# Minibinder contacts on a RelE/ParE family toxin

A tyrosine near the end of the target's chain marked one edge of the binding site, beside a stretch of strands rich in arginine and lysine. The target was a type II toxin-antitoxin system RelE/ParE family toxin from Campylobacterales, and the binder was an 86-residue helical minibinder. All structures and binding outcomes here came from computation, and none was measured.

Target sequence: MAMSYNIAYEKKVIKFLKKLAKSAPREFVKIDIFLNESLATCENPCTLPNAKHLQGFNDNRYRWRLGDYRIIGIVKNDTFQVIQIIKVAKRDENTYKGL

Starting binder: SMTFDDLYQMLQDFAKRTGIDLSFALVFVEDEKEEYEKAGIEDPDIEAILAELRELAKELPKEEREAFLAFLEEVAEEAKRRKANQ

Predicted starting complex, target first:
């Protein structure tokens, strides 16, 4: 069976991505390619090298690291293979500088 | 002293108690843990991490933000207690 995931977006994520496409189009393109070419077409999005399982949730929640951005989603693989993207956020600088 | 794992667990427990989605904060804490590990630094600068978590709290709706900020003050007090008991 071909492994393919339908990518679903929460409304606030769509808004974020539309803003990003205007303010940082090169970063938007990198995220868009990852979502549509890596996540949507991979055999297992949970084992991608940039994936990490978020412990302590009742759902199958993952974070994917993409440069300065973090993509957070819920992987559903019951009857239908769906990744529900619930947040895309830019990560701030490291805080350990206070050494 | 308070570790990254301690902070993660406190955040997760708060999220479960309140129903507030703190995925963004948990990702931040794990990212910081990785950066400290890369740098060979084992003791987190808790005050710096809490300052950033307060900034991240601005993304929450008002009621959730107020509850989360109050919780972060409890974390700060707990961190002070643990440091004093070393």
């Amino acid at each position: 069976m071909a492994m393919s995931y339908n990518i679903a977006y929460e409304k606030k994520v769509i808004k974020f991505l539309k803003k990003l496409a205007k303010s940082a189009p090169r970063e938007f393109v990198k995220i868009d390619i990852f979502l549509n070419e890596s996540l949507a077409t991979c055999e297992n999005p949970c084992t991608l090298p940039n994936a990490k399982h978020l412990q302590g949730f009742n759902d199958n929640r993952y974070r994917w690291r993409l440069g300065d951005y973090r993509i957070i989603g819920i992987v559903k693989n019951d009857t239908f293979q769906v990744i529900q993207i619930i947040k895309v956020a830019k990560r701030d600088e490291n805080t350990y500088k206070g050494l | 002293s308070m570790t990254f794992d301690d902070l993660y667990q406190m955040l997760q427990d708060f999220a479960k108690r309140t129903g507030i989605d703190l995925s963004f904060a948990l990702v931040f804490v794990e990212d910081e843990k990785e950066e400290y590990e890369k740098a060979g630094i084992e003791d987190p600068d808790i005050e710096a991490i809490l300052a950033e978590l307060r900034e991240l709290a601005k993304e929450l709706p008002k009621e959730e933000r107020e509850a989360f900020l109050a919780f972060l003050e409890e974390v700060a007090e707990e961190a002070k207690r643990r440091k004093a008991n070393q």

Each round applied script-chosen edits to the running best, initially the starting binder.

## Helix 2 and the target's tail

Round 1 changed binder Ser23 to Pro and Glu35 to Arg. Ser23 had hydrogen-bonded to target Arg61 and rested on Ile72, while Glu35 had lain against target Asn94 and Tyr96. In the modelled complex, the variant bound less favorably than the running best and was dropped. It could not be placed reliably. Proline lacks serine's hydroxyl, and arginine brought positive charge toward a basic surface, so either may have hurt.

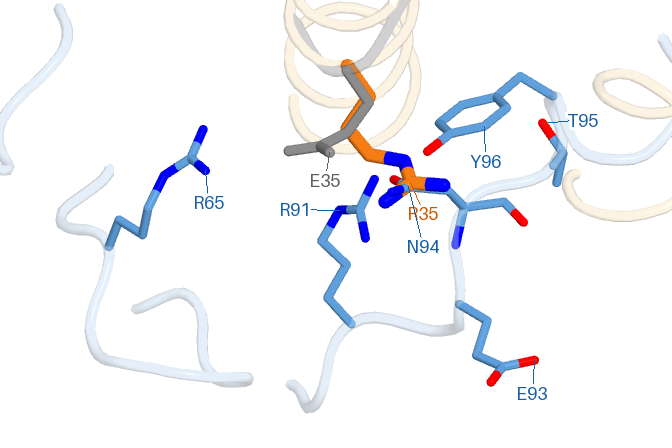
Glu35 to Arg, overlaid on the earlier pose near target Arg91, Asn94 and Tyr96, with the old side chain gray, the new one orange and target residues blue. Only one of the repeated predictions is pictured each time, with dashes for its possible hydrogen bonds; only those that persist from model to model count as bonds in the text.

Round 2 changed binder Glu35 to Met and Tyr36 to Phe, both of which had touched target Tyr96. Introducing the pair brought a predicted decline in binding, and it was not kept. The variant's position was uncertain. Losing a carboxylate and a hydroxyl may have left this patch too nonpolar for the target's tail.

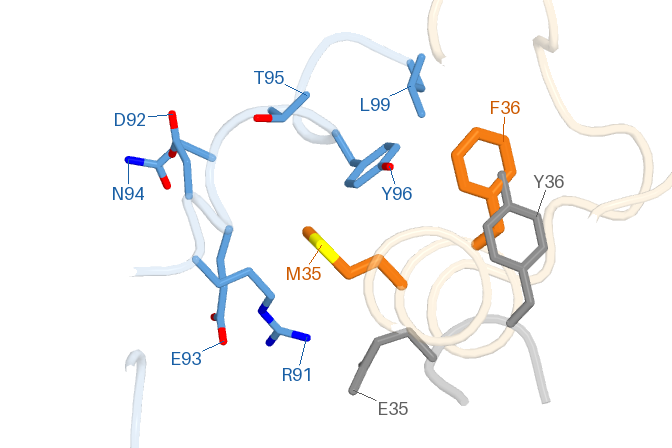
Glu35 to Met and Tyr36 to Phe beside target Asn94, Thr95 and Tyr96.

Round 3 changed binder Phe24 to Ile and Glu52 to His. Phe24 had leaned on target Lys87, and Glu52 had touched Thr95 while sitting near the like-charged Asp92. The variant's predicted affinity increased, and it became the running best. Ile24 reached target Ala89 as well as Lys87, His52 hydrogen-bonded to Asp92, and binder Glu30 gained salt bridges to Arg63 and Arg65. Relief of repulsion at Asp92 was a plausible cause, though neither edit was tried alone.

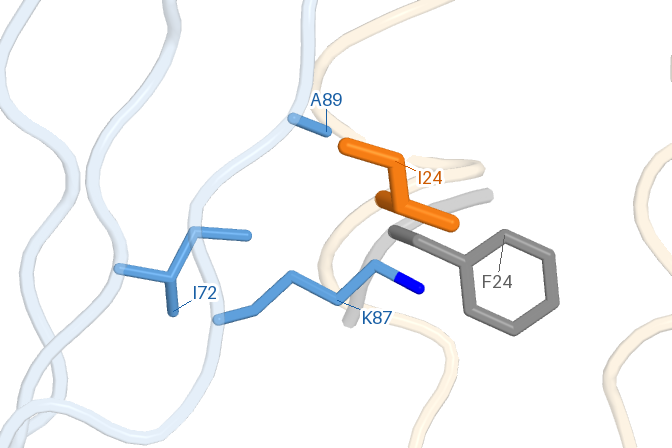
Phe24 to Ile among target Ile72, Lys87 and Ala89.

## The charged face

Round 4 changed binder Glu35 to Gln, His52 to Asp and Glu59 to Arg. The glutamates had formed salt bridges with target Arg91 and Lys87, respectively, and His52 had bonded to Asp92. With these swapped in, the design ended up a much weaker binder in prediction and was discarded. No dependable arrangement emerged. The edits removed an acid near Arg91, restored one near Asp92 and put a base near Lys87, all probably unfavorable.

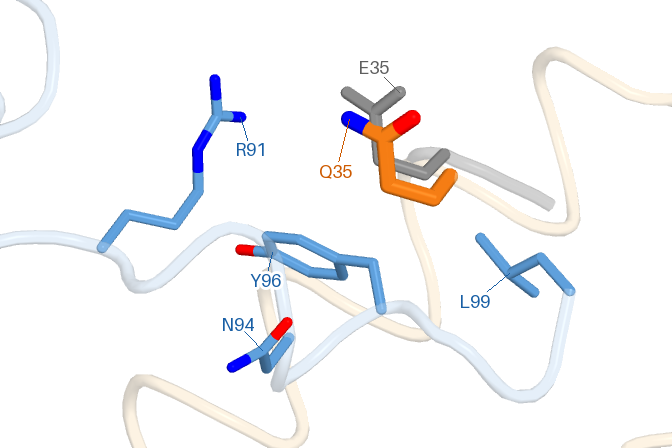
Glu35 to Gln near target Arg91, Asn94 and Tyr96.

Round 5 changed binder Glu30 to Tyr and Asp31 to Trp. Glu30 had paired with target Lys52, Arg63 and Arg65, and Asp31 with Arg65 and Arg70. The computed hold on the target became far looser, so the running best stood. The complex could not be modelled with confidence. Aromatic rings can stack on arginine, but here they apparently could not replace compact acids that offset the clustered positive charge.

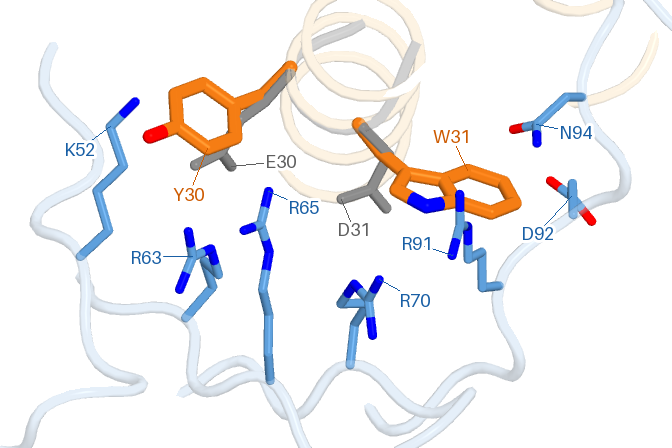
Glu30 to Tyr and Asp31 to Trp, overlaid on the earlier pose near target Lys52, Arg63, Arg65 and Arg70.

## The Gln55 loop and the margins of the site

Round 6 changed binder Gln12 to Ala, Ala15 to Leu and Ile49 to Val. Gln12 had hydrogen-bonded to the backbone of target Gln55, Ala15 had made no lasting contact, and Ile49 had grazed Thr95. In the modelled complex, the variant bound more favorably and became the running best. Ala12 still rested on Gln55, Leu15 brushed Gly56 and Phe57, and Val49 grazed Thr95. Binder Ser23 gained contact with Phe57, and Tyr36 bonded to Thr95. A slight resettling may have helped, but no edit could be singled out.

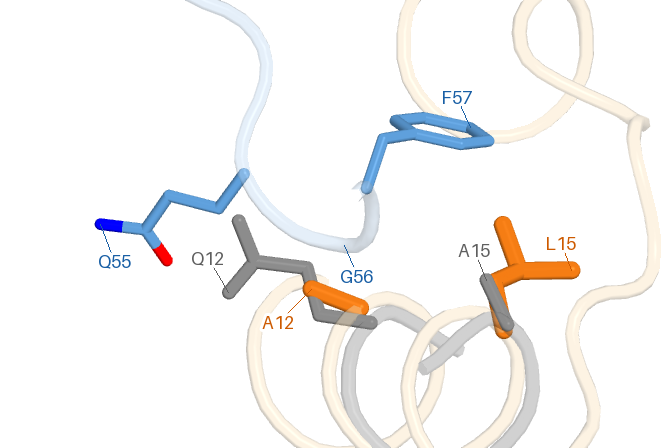
Gln12 to Ala and Ala15 to Leu beside target Gln55, Gly56 and Phe57.

Round 7 changed binder Ile20 to Leu and Ala39 to Lys. Ile20 had skimmed target Phe57, and Ala39 had touched Tyr96. Introducing these gave essentially no shift in predicted binding, and the running best stayed. Leu20 skimmed Phe57 as before, while Lys39 found no regular partner. Both positions seemed peripheral enough to tolerate these edits.

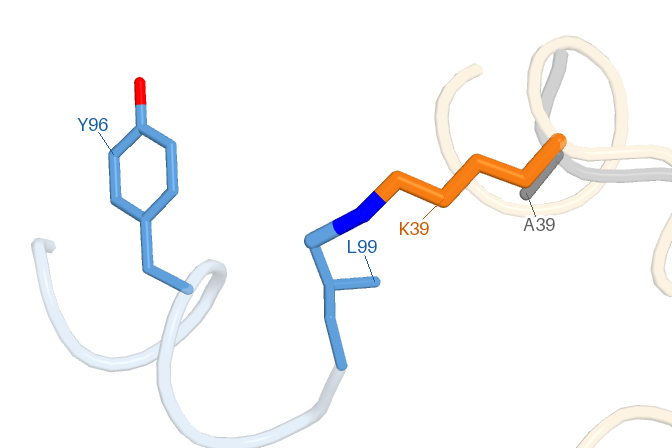
Ala39 to Lys near target Tyr96 and Leu99.

Round 8 changed binder Glu34 to Lys and Glu35 to Gln, residues that had formed salt bridges with target Arg65 and Arg91, respectively. The variant's predicted affinity decreased, and it was set aside. Lys34 lay against the like-charged Arg65, and Gln35 kept only its contact with Asn94. A poorer charge match was the likely reason.

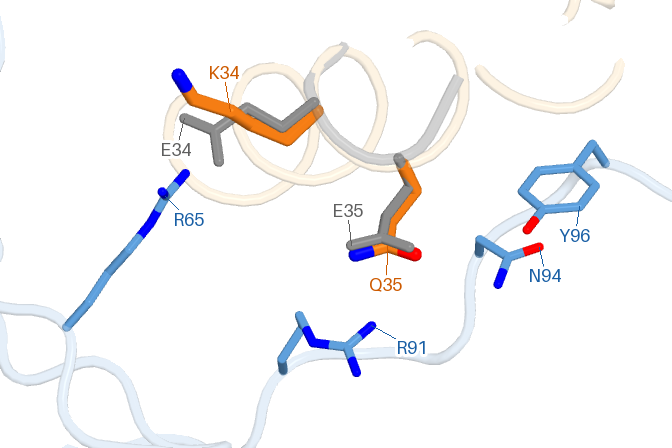
Glu34 to Lys and Glu35 to Gln near target Arg65, Arg91 and Asn94.

Round 9 changed binder Leu15 to Ala and Ala39 to Lys. Leu15 had only brushed target Gly56 and Phe57, and Ala39 had touched Tyr96. With these swapped in, the design ended up a stronger predicted binder and became the running best. Ala15 settled on Gly56, binder Tyr8 regained a hydrogen bond to the Gln55 backbone, and Lys39 had no consistent contact. Since Lys39 had appeared in an unchanged outcome in round 7, a closer fit of alanine to the loop was the likelier explanation, though it was not isolated.

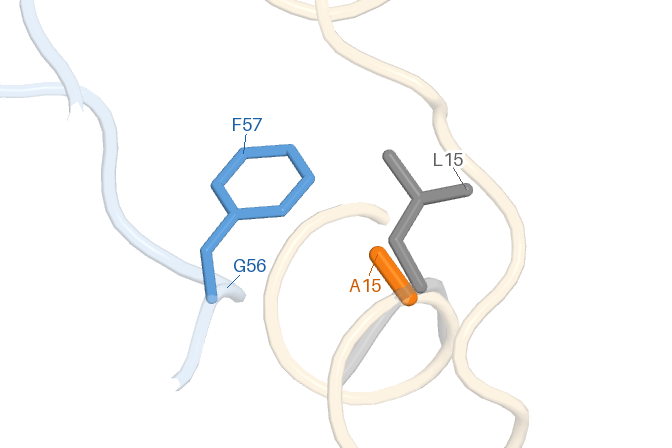
Leu15 to Ala beside target Gly56 and Phe57.

## The center of the site

Round 10 changed binder Ala12 to Gly, Ile24 to Val and Glu34 to Leu. Ala12 had rested on target Gln55, Ile24 on Ile72, Lys87 and Tyr96, and Glu34 had paired with Arg65. The computed hold became much looser, and the edits were dropped. Gly12 only grazed Gly56, Val24 touched Lys87 and Ala89, and Leu34 scarcely reached Arg65. Thinner packing, a lost salt bridge and glycine's low helix propensity could all have contributed.

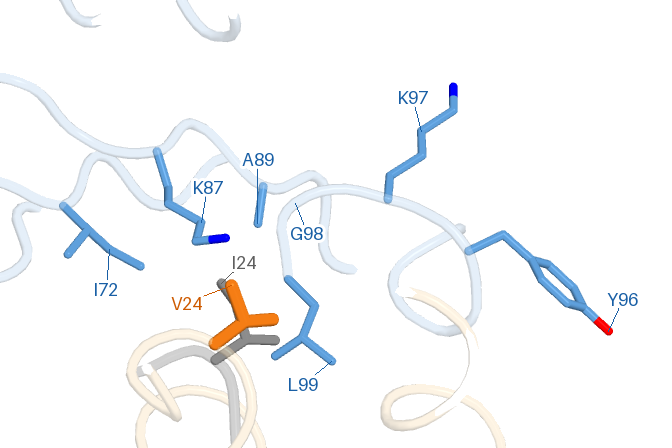
Ile24 to Val among target Ile72, Lys87, Ala89 and Tyr96.

Round 11 changed binder Ser23 to Asp and Asp31 to Leu. Ser23 had bonded to target Arg61 and touched Ile72. Asp31 had bridged Arg65 and Arg70, touched Arg91 and hydrogen-bonded to Tyr96. In the modelled complex, the variant bound far less favorably and was not kept. Its placement was unresolved. Leucine could make none of Asp31's polar bonds, and a new charge against nonpolar Ile72 may have added to the cost.

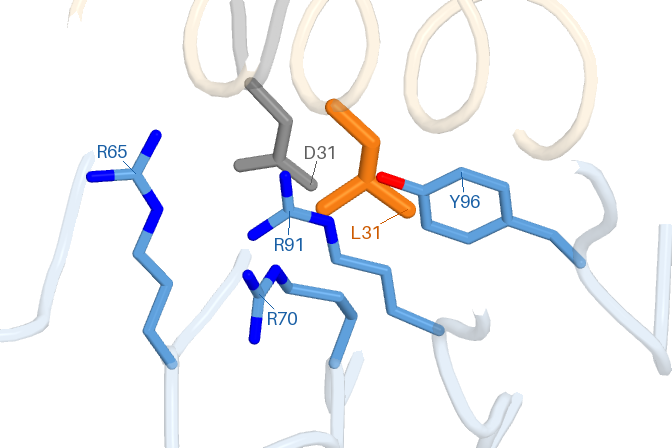
Asp31 to Leu, overlaid on the earlier pose among target Arg65, Arg70, Arg91 and Tyr96.

Round 12 changed binder Asp21 to Gln and Ile24 to Trp. Asp21 had formed salt bridges with target Arg61 and Lys87, and Ile24 had nestled among Ile72, Lys87 and Tyr96. Introducing the pair produced a steep predicted decline in binding, and it was discarded. Gln21 managed only a hydrogen bond to Arg61, and Trp24 lay against Leu99 instead. The indole was probably too large for isoleucine's place, and the amide lacked aspartate's charge.

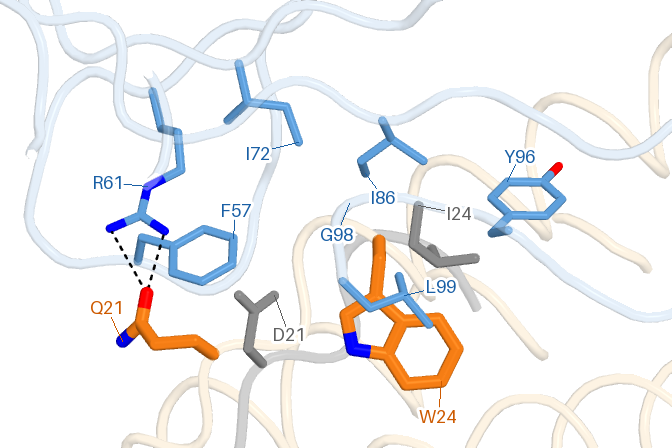
Ile24 to Trp and Asp21 to Gln near target Arg61, Ile72, Tyr96 and Leu99.

Round 13 changed binder Ala15 to Asp, Asp31 to Asn and Leu60 to Phe. Ala15 had sat on target Gly56, Asp31 had paired with Arg65 and Arg70, and Leu60 had no persistent contact. The variant's predicted affinity decreased sharply, leaving the running best in place. No trustworthy complex was obtained. Asparagine is close to aspartate in shape, which suggested that charge mattered at position 31, although the other edits may have shared the blame.

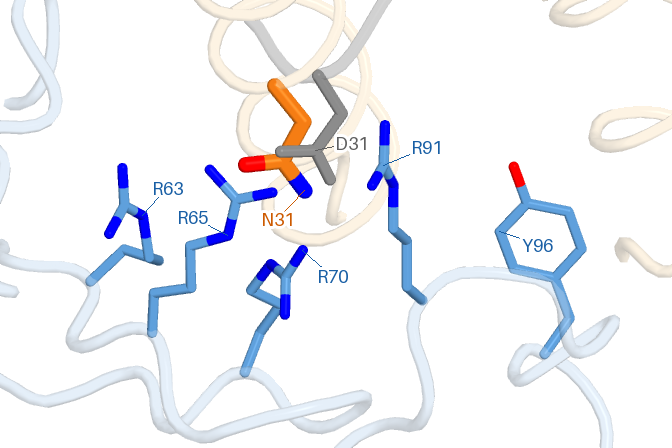
Asp31 to Asn among target Arg63, Arg65, Arg70 and Arg91.

## Around Asp92, Tyr96 and Gly56

Round 14 changed binder Lys38 to Ala and Leu56 to Lys. Lys38 had no stable contact, and Leu56 had just grazed target Tyr96. With these swapped in, the design ended up a stronger predicted binder and became the running best. Lys56 formed a salt bridge with target Asp92, which binder Phe28 now also touched, while Glu35 lost its bridge to Arg91. The new charge pair probably helped. Ala38 touched nothing, but removing a lysine near a basic surface may also have contributed.

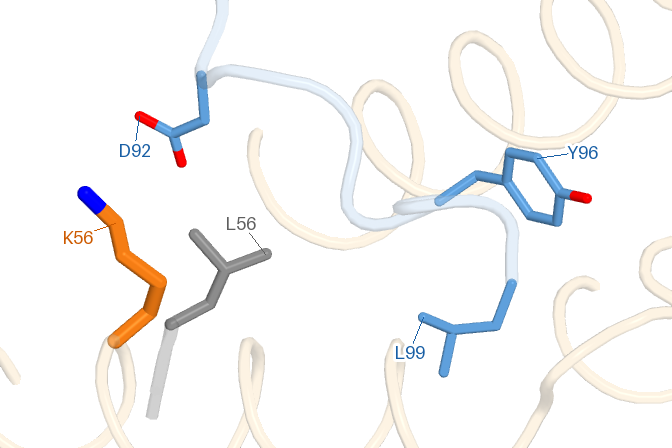
Leu56 to Lys near target Asp92, Tyr96 and Leu99.

Round 15 changed binder Ala15 to Tyr and Tyr36 to Lys. Ala15 had rested on target Gly56, and Tyr36 on Tyr96. The computed hold became far looser, and the edits were dropped. The binder shifted on the target, with Tyr15 brushing Phe57 and Arg61 and Lys36 finding no partner. Binder Tyr8 and Gln9 lost their hydrogen bonds to Gln55. The bulky ring may have displaced helix 1, while the aromatic contact at the tail disappeared.

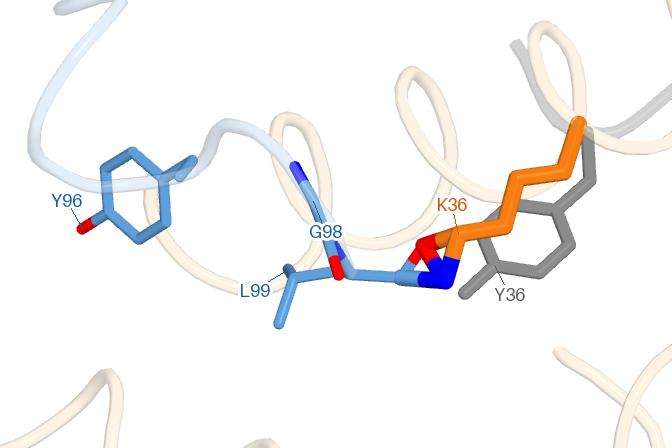
Tyr36 to Lys near target Tyr96, Gly98 and Leu99.

Round 16 changed binder Ala15 to Ile, Leu22 to Val and Glu35 to Trp. These had touched target Gly56, Phe57 (faintly) and Asn94, respectively. In the modelled complex, the variant bound much less favorably and was not kept. Ile15 met Gly56 and Phe57, Val22 lost contact, Trp35 lay on Tyr96, and binder Gln9 lost its bond to Gln55. The contacts did not fully explain so large a drop, though the lost acid may have mattered.

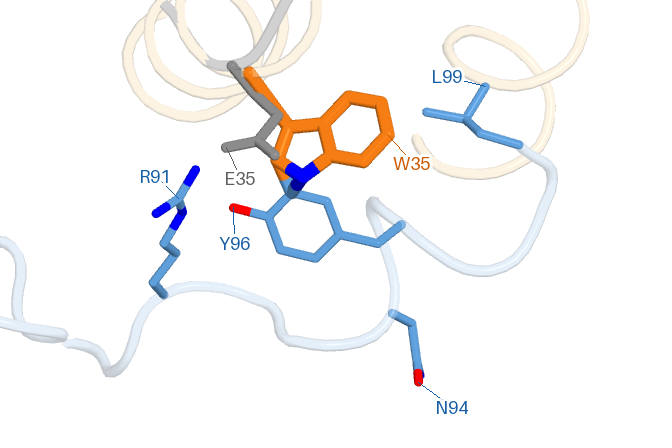
Glu35 to Trp near target Arg91, Asn94 and Tyr96.

## The resulting complex

The best design overall came from round 14. It was predicted to bind far better than the start, with a confidently modelled interface. It carried Gln12 to Ala, Phe24 to Ile, Lys38 to Ala, Ala39 to Lys, Ile49 to Val, Glu52 to His and Leu56 to Lys.

Final binder: SMTFDDLYQMLADFAKRTGIDLSIALVFVEDEKEEYEAKGIEDPDIEAVLAHLREKAKELPKEEREAFLAFLEEVAEEAKRRKANQ

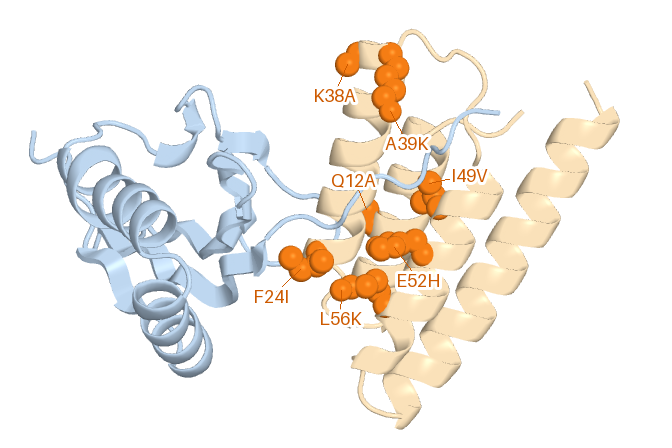
The final complex, with the target pale blue, the binder pale orange and side chains that differ from the start as orange spheres.

## What the target wanted

The predictions favored acids facing the target's basic strands: binder Asp21 at Arg61, Glu30 at Lys52 and Arg63, Asp31 at Arg65 and Arg70, and Glu34 at Arg65. Target Asp92 was the exception, suiting a hydrogen-bond donor and a base, His52 and Lys56.

Between the charges, they favored a small polar Ser23 by target Arg61 and Ile72, and a medium-sized hydrophobic Ile24 on Lys87. Binder Leu26, Val27 and Phe28 supplied further packing but were never varied. At the Gln55 loop, alanines at binder positions 12 and 15 accompanied hydrogen bonds from Tyr8 and Gln9. At the tail, Glu32 and Glu35 met target Asn94, and Tyr36 lay on Tyr96.

Because edits always came in groups, these preferences remained inferences. The predictions argued against replacing Asp31, Glu35 or the other acids beside the basic strands, placing an acid near target Asp92, giving up Tyr36, or putting large rings at binder positions 15 and 24.